# Tuning a nanobody against a bacterial DUF1905 protein

The starting design is a 124-residue nanobody that sits against a strand and a helix of a bacterial DUF1905 domain-containing protein.

Target sequence: MNPNYSLARFTAILQKSTEKRGWTYVIWPESASFFGTRARVKVRASAEGEVFEGSFMPLGDGNHKLPLKGNFLELIEKEVGDQVSISILERLDTGPTCDIS

Starting nanobody: QVQLQQSGGGLVQAGGSLRLSCAASGRDFRYLVFGWFRQAPGKEREFVGGIYGFDSRTTYADSVRGRFTISRDDAKATVYLQMNSLKPEDTAVYYCATTNNYNDISNEENYDIWGQGTQVTVSS

This is the structural model for those sequences.
Amino acid sequence: MNPNYSLARFTAILQKSTEKRGWTYVIWPESASFFGTRARVKVRASAEGEVFEGSFMPLGDGNHKLPLKGNFLELIEKEVGDQVSISILERLDTGPTCDIS
Amino acid sequence: QVQLQQSGGGLVQAGGSLRLSCAASGRDFRYLVFGWFRQAPGKEREFVGGIYGFDSRTTYADSVRGRFTISRDDAKATVYLQMNSLKPEDTAVYYCATTNNYNDISNEENYDIWGQGTQVTVSS
Repeated sequence: MNPNYSLARFTAILQKSTEKRGWTYVIWPESASFFGTRARVKVRASAEGEVFEGSFMPLGDGNHKLPLKGNFLELIEKEVGDQVSISILERLDTGPTCDIS
Repeated sequence: QVQLQQSGGGLVQAGGSLRLSCAASGRDFRYLVFGWFRQAPGKEREFVGGIYGFDSRTTYADSVRGRFTISRDDAKATVYLQMNSLKPEDTAVYYCATTNNYNDISNEENYDIWGQGTQVTVSS
């Protein structure tokens, strides 16, 4: 795989939910259109050049959020409020249908 | 390498229409964001409109909203700018550009590959 290849890239601000035990995540407004689904989408991606596997999680309003784990955020030296650069490298759940509920 | 070849353009009377084409060579056309920009003589280049990958949606500068329409034909790897109700102030060199960067598509600095430019002249 070409290490500089990506399907798409975006920047976003790290956010944390105000709910109990809130997630640290980013929002990509184009995600539903890009993936062609409002269901969960598993991806291989990179953030600040560091590769990870993650899942775009449904937001209930049809959009997604992409959670990033705390130990990974420490690795890339980012925290809530910081801008991160995300590259989508590969979709990992590209089976025949994405509408299984 | 992706290359962009523009066509269309020319001289048209005010109130008329033109359709510009931007043909992409290379792979992964479907993922790409395309933007249209224009530069009138003595002015800075400005955003006209853009279309996200997978034909997801379009956005337009206020000055052309309702008159210009962007579309894409993935089978022909071509993006179009349909310009209707043309005005003399639409006179400019028009450029298409492309990127896989989905953030802030009105910002010309985010575009990696540019077409050669096409002159559009609208006479009164």

Numbering runs sequentially along each chain, not by an antibody scheme. The nanobody's CDR3 loop follows the target's strand from Leu7 to Thr11, while CDR1 and CDR2 reach the helix bearing target Glu30 and Phe34. Every structure and binding verdict here is computed, not measured.

Each step makes substitutions in the nanobody and is compared with the reference, the best design so far.

## N101H and Y102H

In CDR3, Asn101 rests on target Arg9. Tyr102 packs against target Ala8, Trp28, Glu30 and Phe34, and its backbone hydrogen-bonds to Arg9's. What is the call on N101H with Y102H: keep, cut or indifferent?

Prediction: Cut; modelled binding worsens. No reliable pose emerges. Histidine may fill Tyr102's largely hydrophobic site poorly, though either substitution could be responsible.

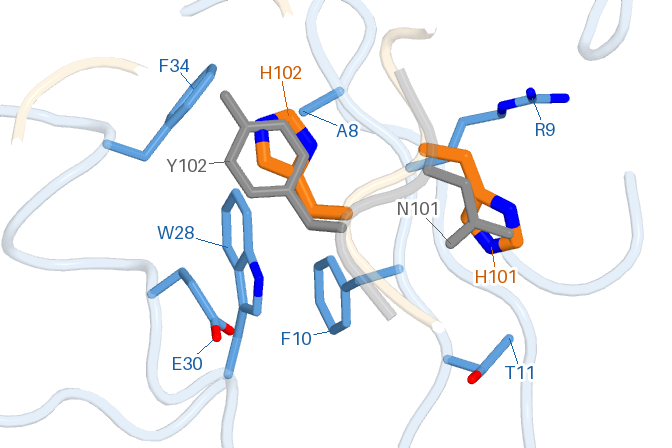
N101H and Y102H near target Arg9, Trp28 and Phe34, with old side chains gray, new ones orange and target residues blue. These views use one predicted model apiece and draw its polar contacts as dashes; only those that persist from model to model count as bonds in the text.

## Y102L and N103Q

Beside Tyr102, the nanobody's Asn103 packs on target Phe10 and Thr11 and hydrogen-bonds to the latter. Does Y102L with N103Q impair binding?

Prediction: Yes, computed binding is severely impaired. The nanobody cannot be placed with confidence. Losing the ring or lengthening the amide could each spoil the fit along the strand.

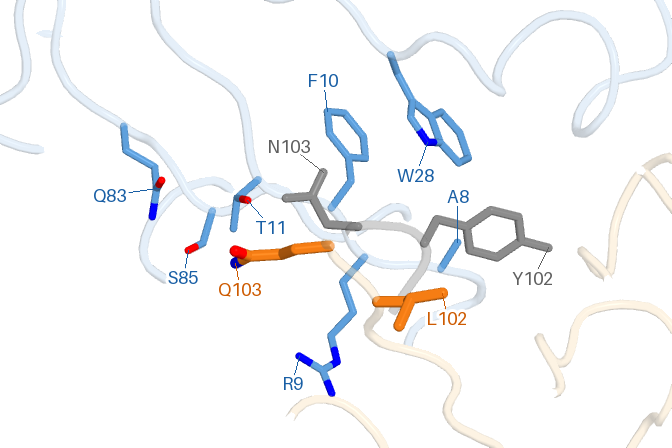
Y102L and N103Q near target Phe10, Thr11 and Trp28.

## Y31F and N103D

Tyr31 in CDR1 lies against target Leu7 and Phe34, while Asn103 holds target Thr11. Would Y31F with N103D damage the interface?

Prediction: No, binding likely benefits, and this becomes the reference. Phe31 also reaches target Tyr5. Asp103 keeps the old contacts and adds a hydrogen bond to Thr11's backbone, plausibly because carboxylate is a strong acceptor. The gain belongs to the pair, and comes despite nanobody Asp112 losing its salt bridge to target Arg9.

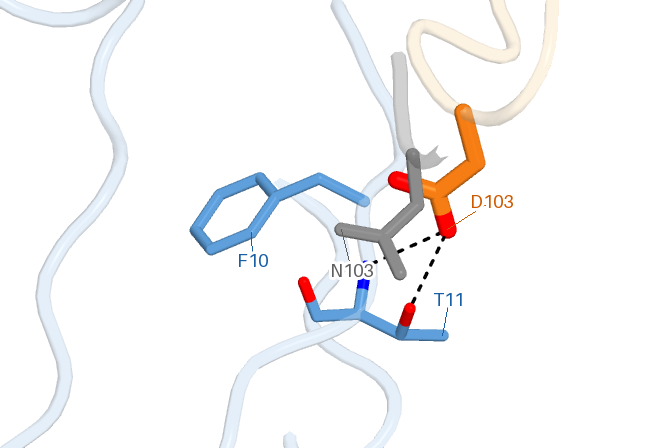
N103D beside target Phe10 and Thr11.

## Y52F and R57Y

In CDR2, Tyr52 packs on target Glu30 and Arg57 forms a salt bridge with it. After Y52F and R57Y, does binding go down?

Prediction: Yes, expected binding falls steeply, with no dependable pose. Removing both a hydroxyl and a positive charge probably leaves the glutamate poorly partnered.

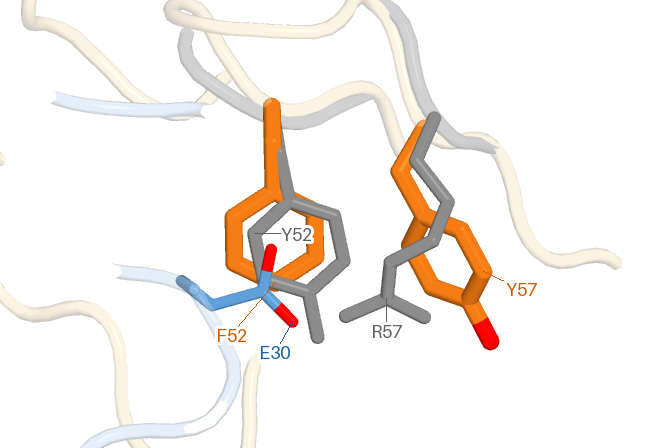
Y52F and R57Y around target Glu30.

## Y52T and N101H

Nanobody Tyr52 leans on target Glu30, and Asn101 on target Arg9. Keep, cut or indifferent for Y52T with N101H?

Prediction: Cut; modelled binding is much worse. His101 still packs on Arg9, but Thr52 makes no lasting target contact. The shorter side chain at 52 is a plausible cause, though it is not tested alone.

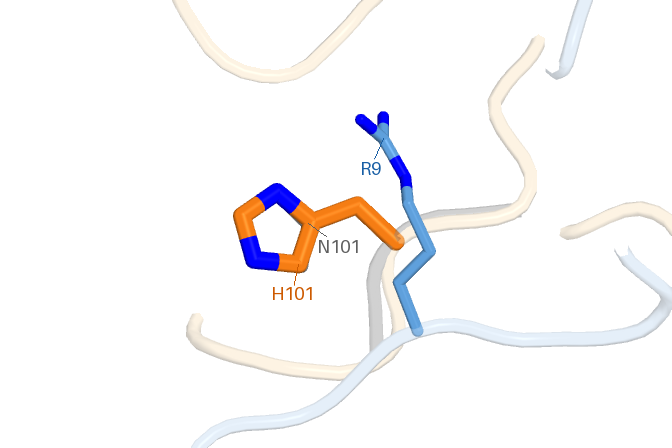
N101H beside target Arg9.

## N100P and D112S

In CDR3, Asn100 hydrogen-bonds to target Ser6 and Arg9, including a backbone-to-backbone link with Arg9. Asp112 only grazes target Met1 and Arg9. Does N100P with D112S impair binding?

Prediction: Yes, computed binding drops sharply, and no trustworthy pose remains. Proline lacks both a backbone NH and a polar side chain, so it may disrupt the pairing with the strand. Ser112 could also contribute.

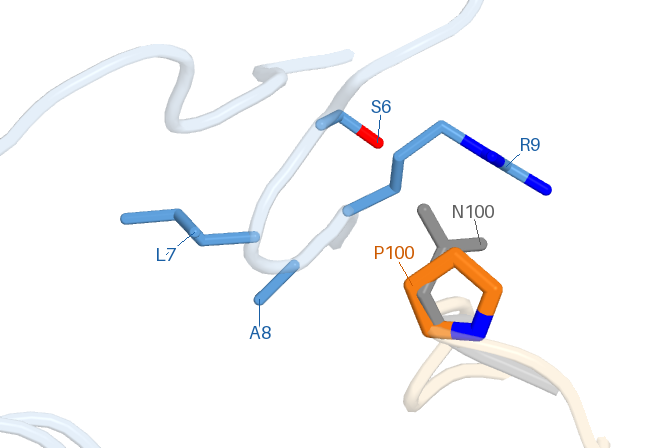
N100P along target Ser6 to Arg9.

## F31I

The nanobody's Phe31 touches target Tyr5, Leu7 and Phe34. Would F31I damage the interface?

Prediction: Yes, binding likely suffers badly. Ile31 retains Leu7 and Phe34 but misses Tyr5. Its branching close to the backbone may fit poorly here, so hydrophobicity alone seems insufficient.

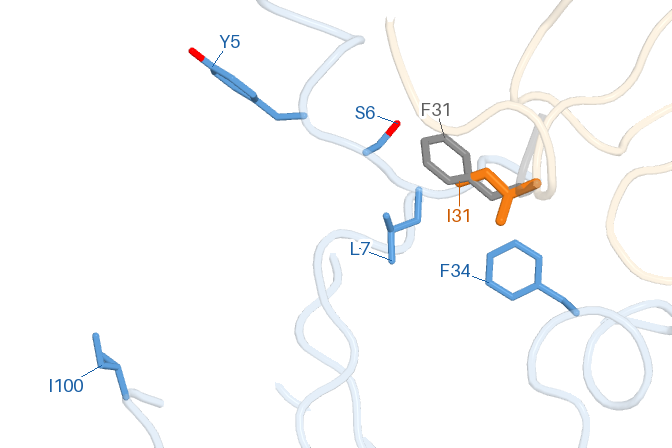
F31I among target Tyr5, Leu7 and Phe34.

## D55E and N101P

Asp55 in CDR2 packs on and hydrogen-bonds to target Ser33, while Asn101 meets target Arg9. After D55E and N101P, does binding decline?

Prediction: Yes, expected binding declines greatly, and the pose becomes uncertain. Proline may distort CDR3, or the longer glutamate may crowd the helix.

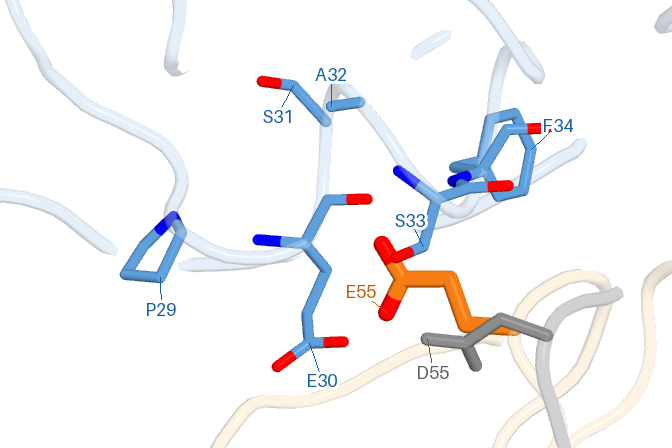
D55E near target Ser33 and Phe34.

## D28G and R30L

In CDR1, Asp28 has no steady target partner, and Arg30 lies against target Asp99. What is the call on D28G with R30L?

Prediction: Cut; modelled binding worsens. Neither new residue holds onto the target. Losing a positive charge near Asp99, or loosening the loop with glycine, could explain it.

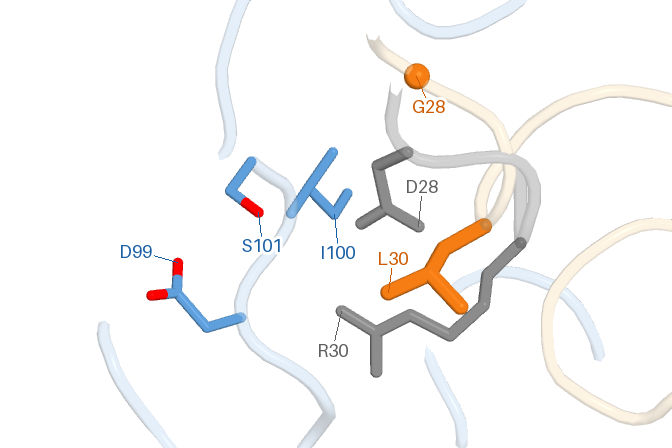
D28G and R30L near target Asp99 and Ile100.

## D112E

The nanobody's Asp112 just brushes target Met1 and Arg9. Does D112E impair binding?

Prediction: No, computed binding stays about the same, and the reference is unchanged. The longer Glu112 forms a salt bridge with Arg9, but such pairs may gain little when they compete with water.

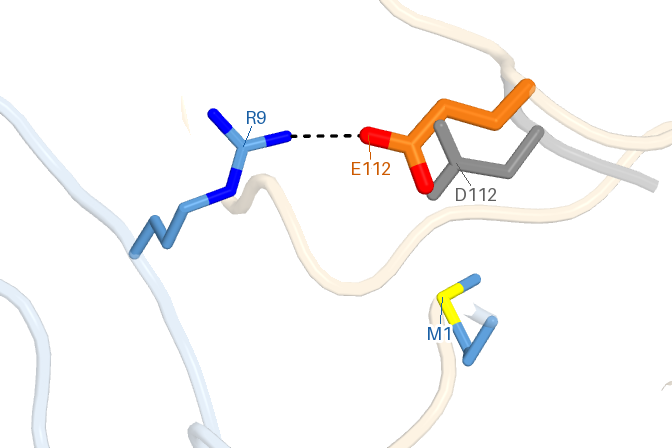
D112E near target Met1 and Arg9.

## N100V

Nanobody Asn100 makes hydrogen bonds to target Ser6 and Arg9. Would N100V damage the interface?

Prediction: Yes, binding likely suffers. Val100 keeps the backbone link to Arg9 and packs on target Leu7, Ala8 and Arg9, but the other hydrogen bonds vanish. Packing apparently cannot replace the amide's polar contacts.

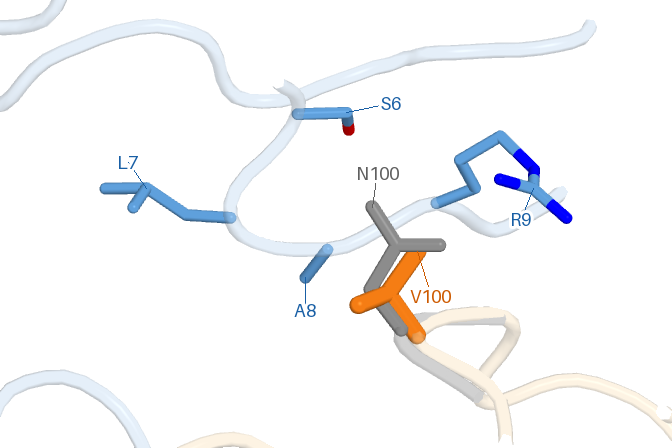
N100V along target Ser6 to Arg9.

## F31L and T99N

Nanobody Phe31 sits on target Tyr5, Leu7 and Phe34, and Thr99 in CDR3 skims target Arg9. After F31L and T99N, does binding go down?

Prediction: Yes, expected binding goes far down. Leu31 misses Tyr5, Asn99 still only skims Arg9, and nanobody Asn101 slips off that arginine. Other contacts appear, so the size of the drop is not readily explained.

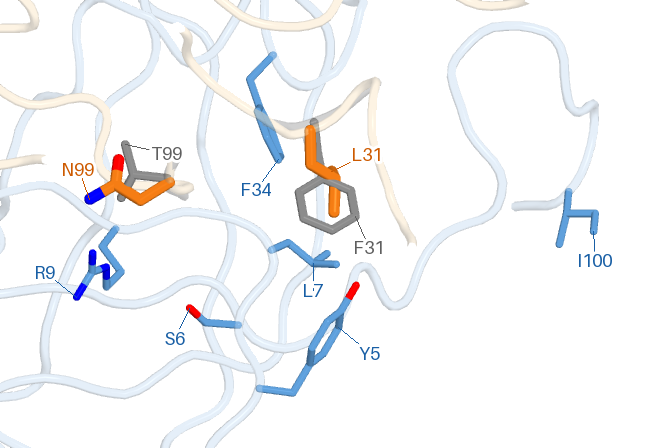
F31L and T99N near target Tyr5, Leu7, Arg9 and Phe34.

## D28K

The nanobody's Asp28 makes no persistent target contact. Keep, cut or indifferent for D28K?

Prediction: Cut; modelled binding is far worse. Lys28 grazes target Tyr5 and Leu7, and the pose shifts. Reversing the charge may unsettle how CDR1 sits, even without breaking a direct contact.

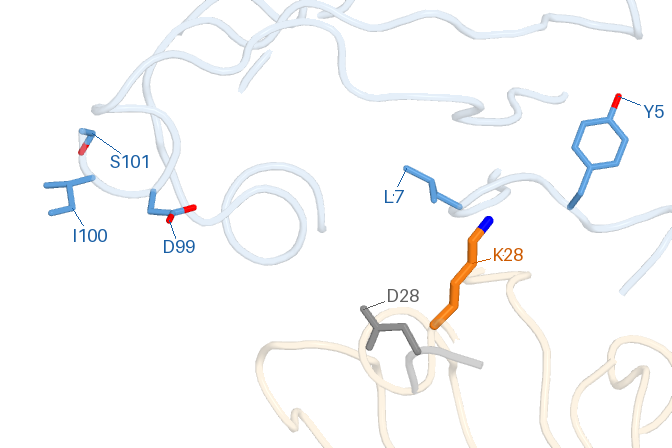
D28K near target Tyr5 and Leu7.

## F54I and Y102D

Phe54 in CDR2 packs on target Phe34, which nanobody Tyr102 also touches, along with target Ala8, Trp28 and Glu30. Does F54I with Y102D impair binding?

Prediction: Yes, computed binding is heavily impaired, with no credible pose. Aspartate would bring a negative charge into a hydrophobic site beside Glu30, a likely penalty whatever Ile54 does.

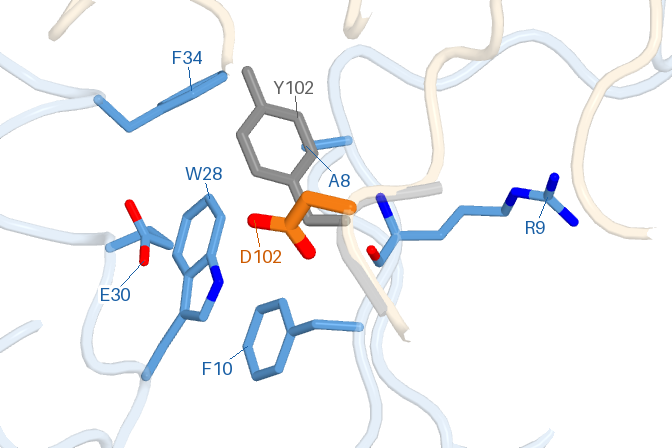
Y102D near target Ala8, Trp28, Glu30 and Phe34.

## F54M

The nanobody's Phe54 rests its ring on target Phe34. Would F54M damage the interface?

Prediction: No, binding likely improves, making this the reference. Met54 still packs on Phe34, and its flexible chain may settle there more easily. Target Arg9 regains packing from nanobody Asn100 and the Asp112 salt bridge, while nanobody Tyr52 leaves target Glu30. That bridge also appears in poorer variants, so it is unlikely to explain the gain alone.

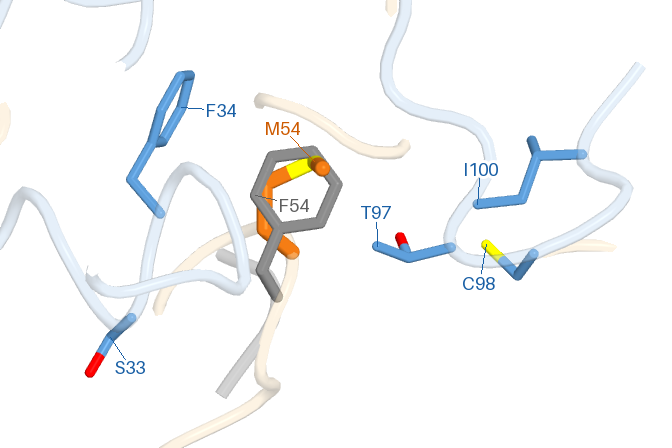
F54M beside target Ser33 and Phe34.

## F31M and D55T

Nanobody Phe31 now touches target Leu7 and Phe34, and Asp55 hydrogen-bonds to target Ser33. After F31M and D55T, does binding fall?

Prediction: Yes, expected binding falls. Met31 keeps both partners, while Thr55 packs on Ser33 without the hydrogen bond. Nanobody Asn100 also stops packing on target Arg9. The contacts do not single out a cause.

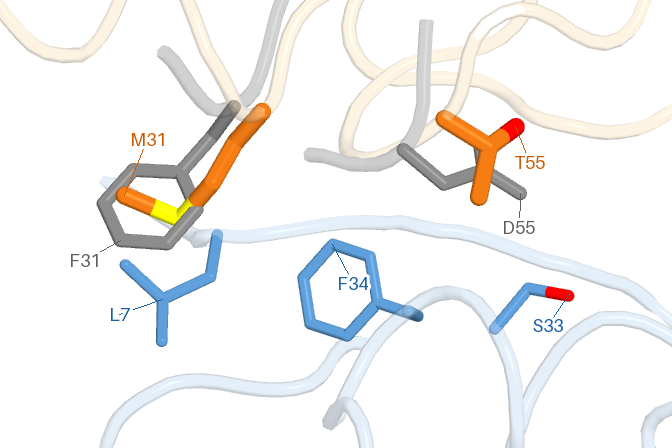
F31M and D55T near target Leu7, Ser33 and Phe34.

## F31N and D55S

Again, nanobody Phe31 packs on target Leu7 and Phe34, and Asp55 bonds to target Ser33. What is the call on F31N with D55S?

Prediction: Keep; modelled binding improves, and this becomes the reference. Asn31 gives up Phe34 but packs on Leu7 and hydrogen-bonds to its backbone. Ser55 only packs on Ser33, and nanobody Tyr52 returns to target Glu30. The new backbone bond, which hydrophobic side chains cannot make, may drive the gain, but neither substitution is isolated.

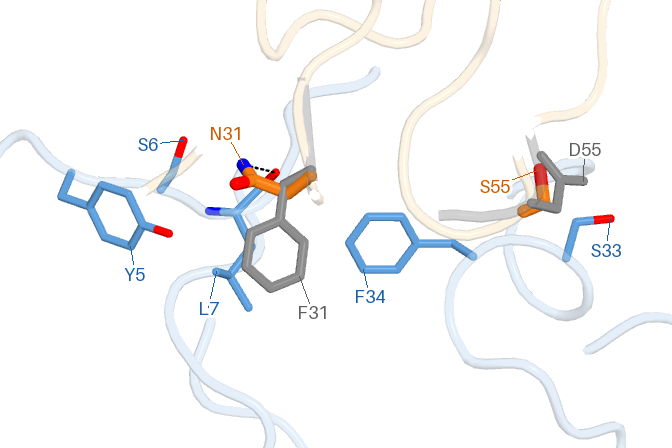
F31N and D55S near target Leu7, Ser33 and Phe34.

## The resulting design

The best design carries Y31N, F54M, D55S and N103D. It is predicted to bind far better than the start, with a confidently modelled interface.

Final nanobody: QVQLQQSGGGLVQAGGSLRLSCAASGRDFRNLVFGWFRQAPGKEREFVGGIYGMSSRTTYADSVRGRFTISRDDAKATVYLQMNSLKPEDTAVYYCATTNNYDDISNEENYDIWGQGTQVTVSS

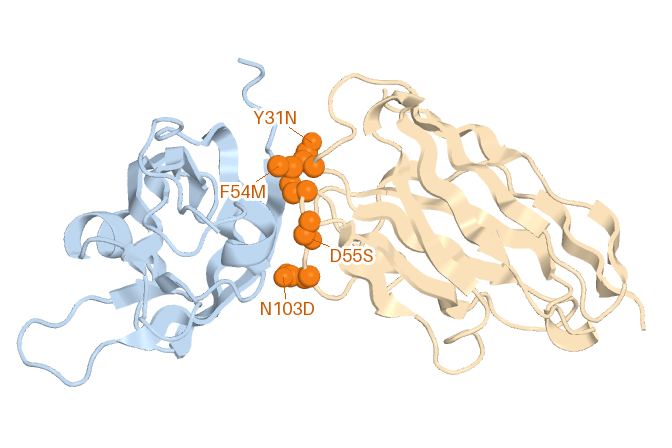
The final complex, with the target pale blue, the nanobody pale orange and the changed side chains as orange spheres.

## What this target wants

Along the target's strand and the loop before it, the predictions favor short polar side chains that hydrogen-bond: nanobody Asn31 to Leu7's backbone, Asn100 to Ser6 and Arg9, and Asp103 to Thr11. They also favor keeping Tyr102 against target Ala8, Trp28 and Phe34, although it is only ever replaced alongside another residue.

On the helix, they favor flexible, hydrophobic Met54 against target Phe34, small Ser55 beside target Ser33, and Tyr52 with positively charged Arg57 at target Glu30. Either acidic residue serves at nanobody position 112.

They disfavor isoleucine at 31, valine at 100 and lysine at 28. With less certainty, because these come in pairs, they also disfavor proline at 100 or 101 and leucine or methionine at 31.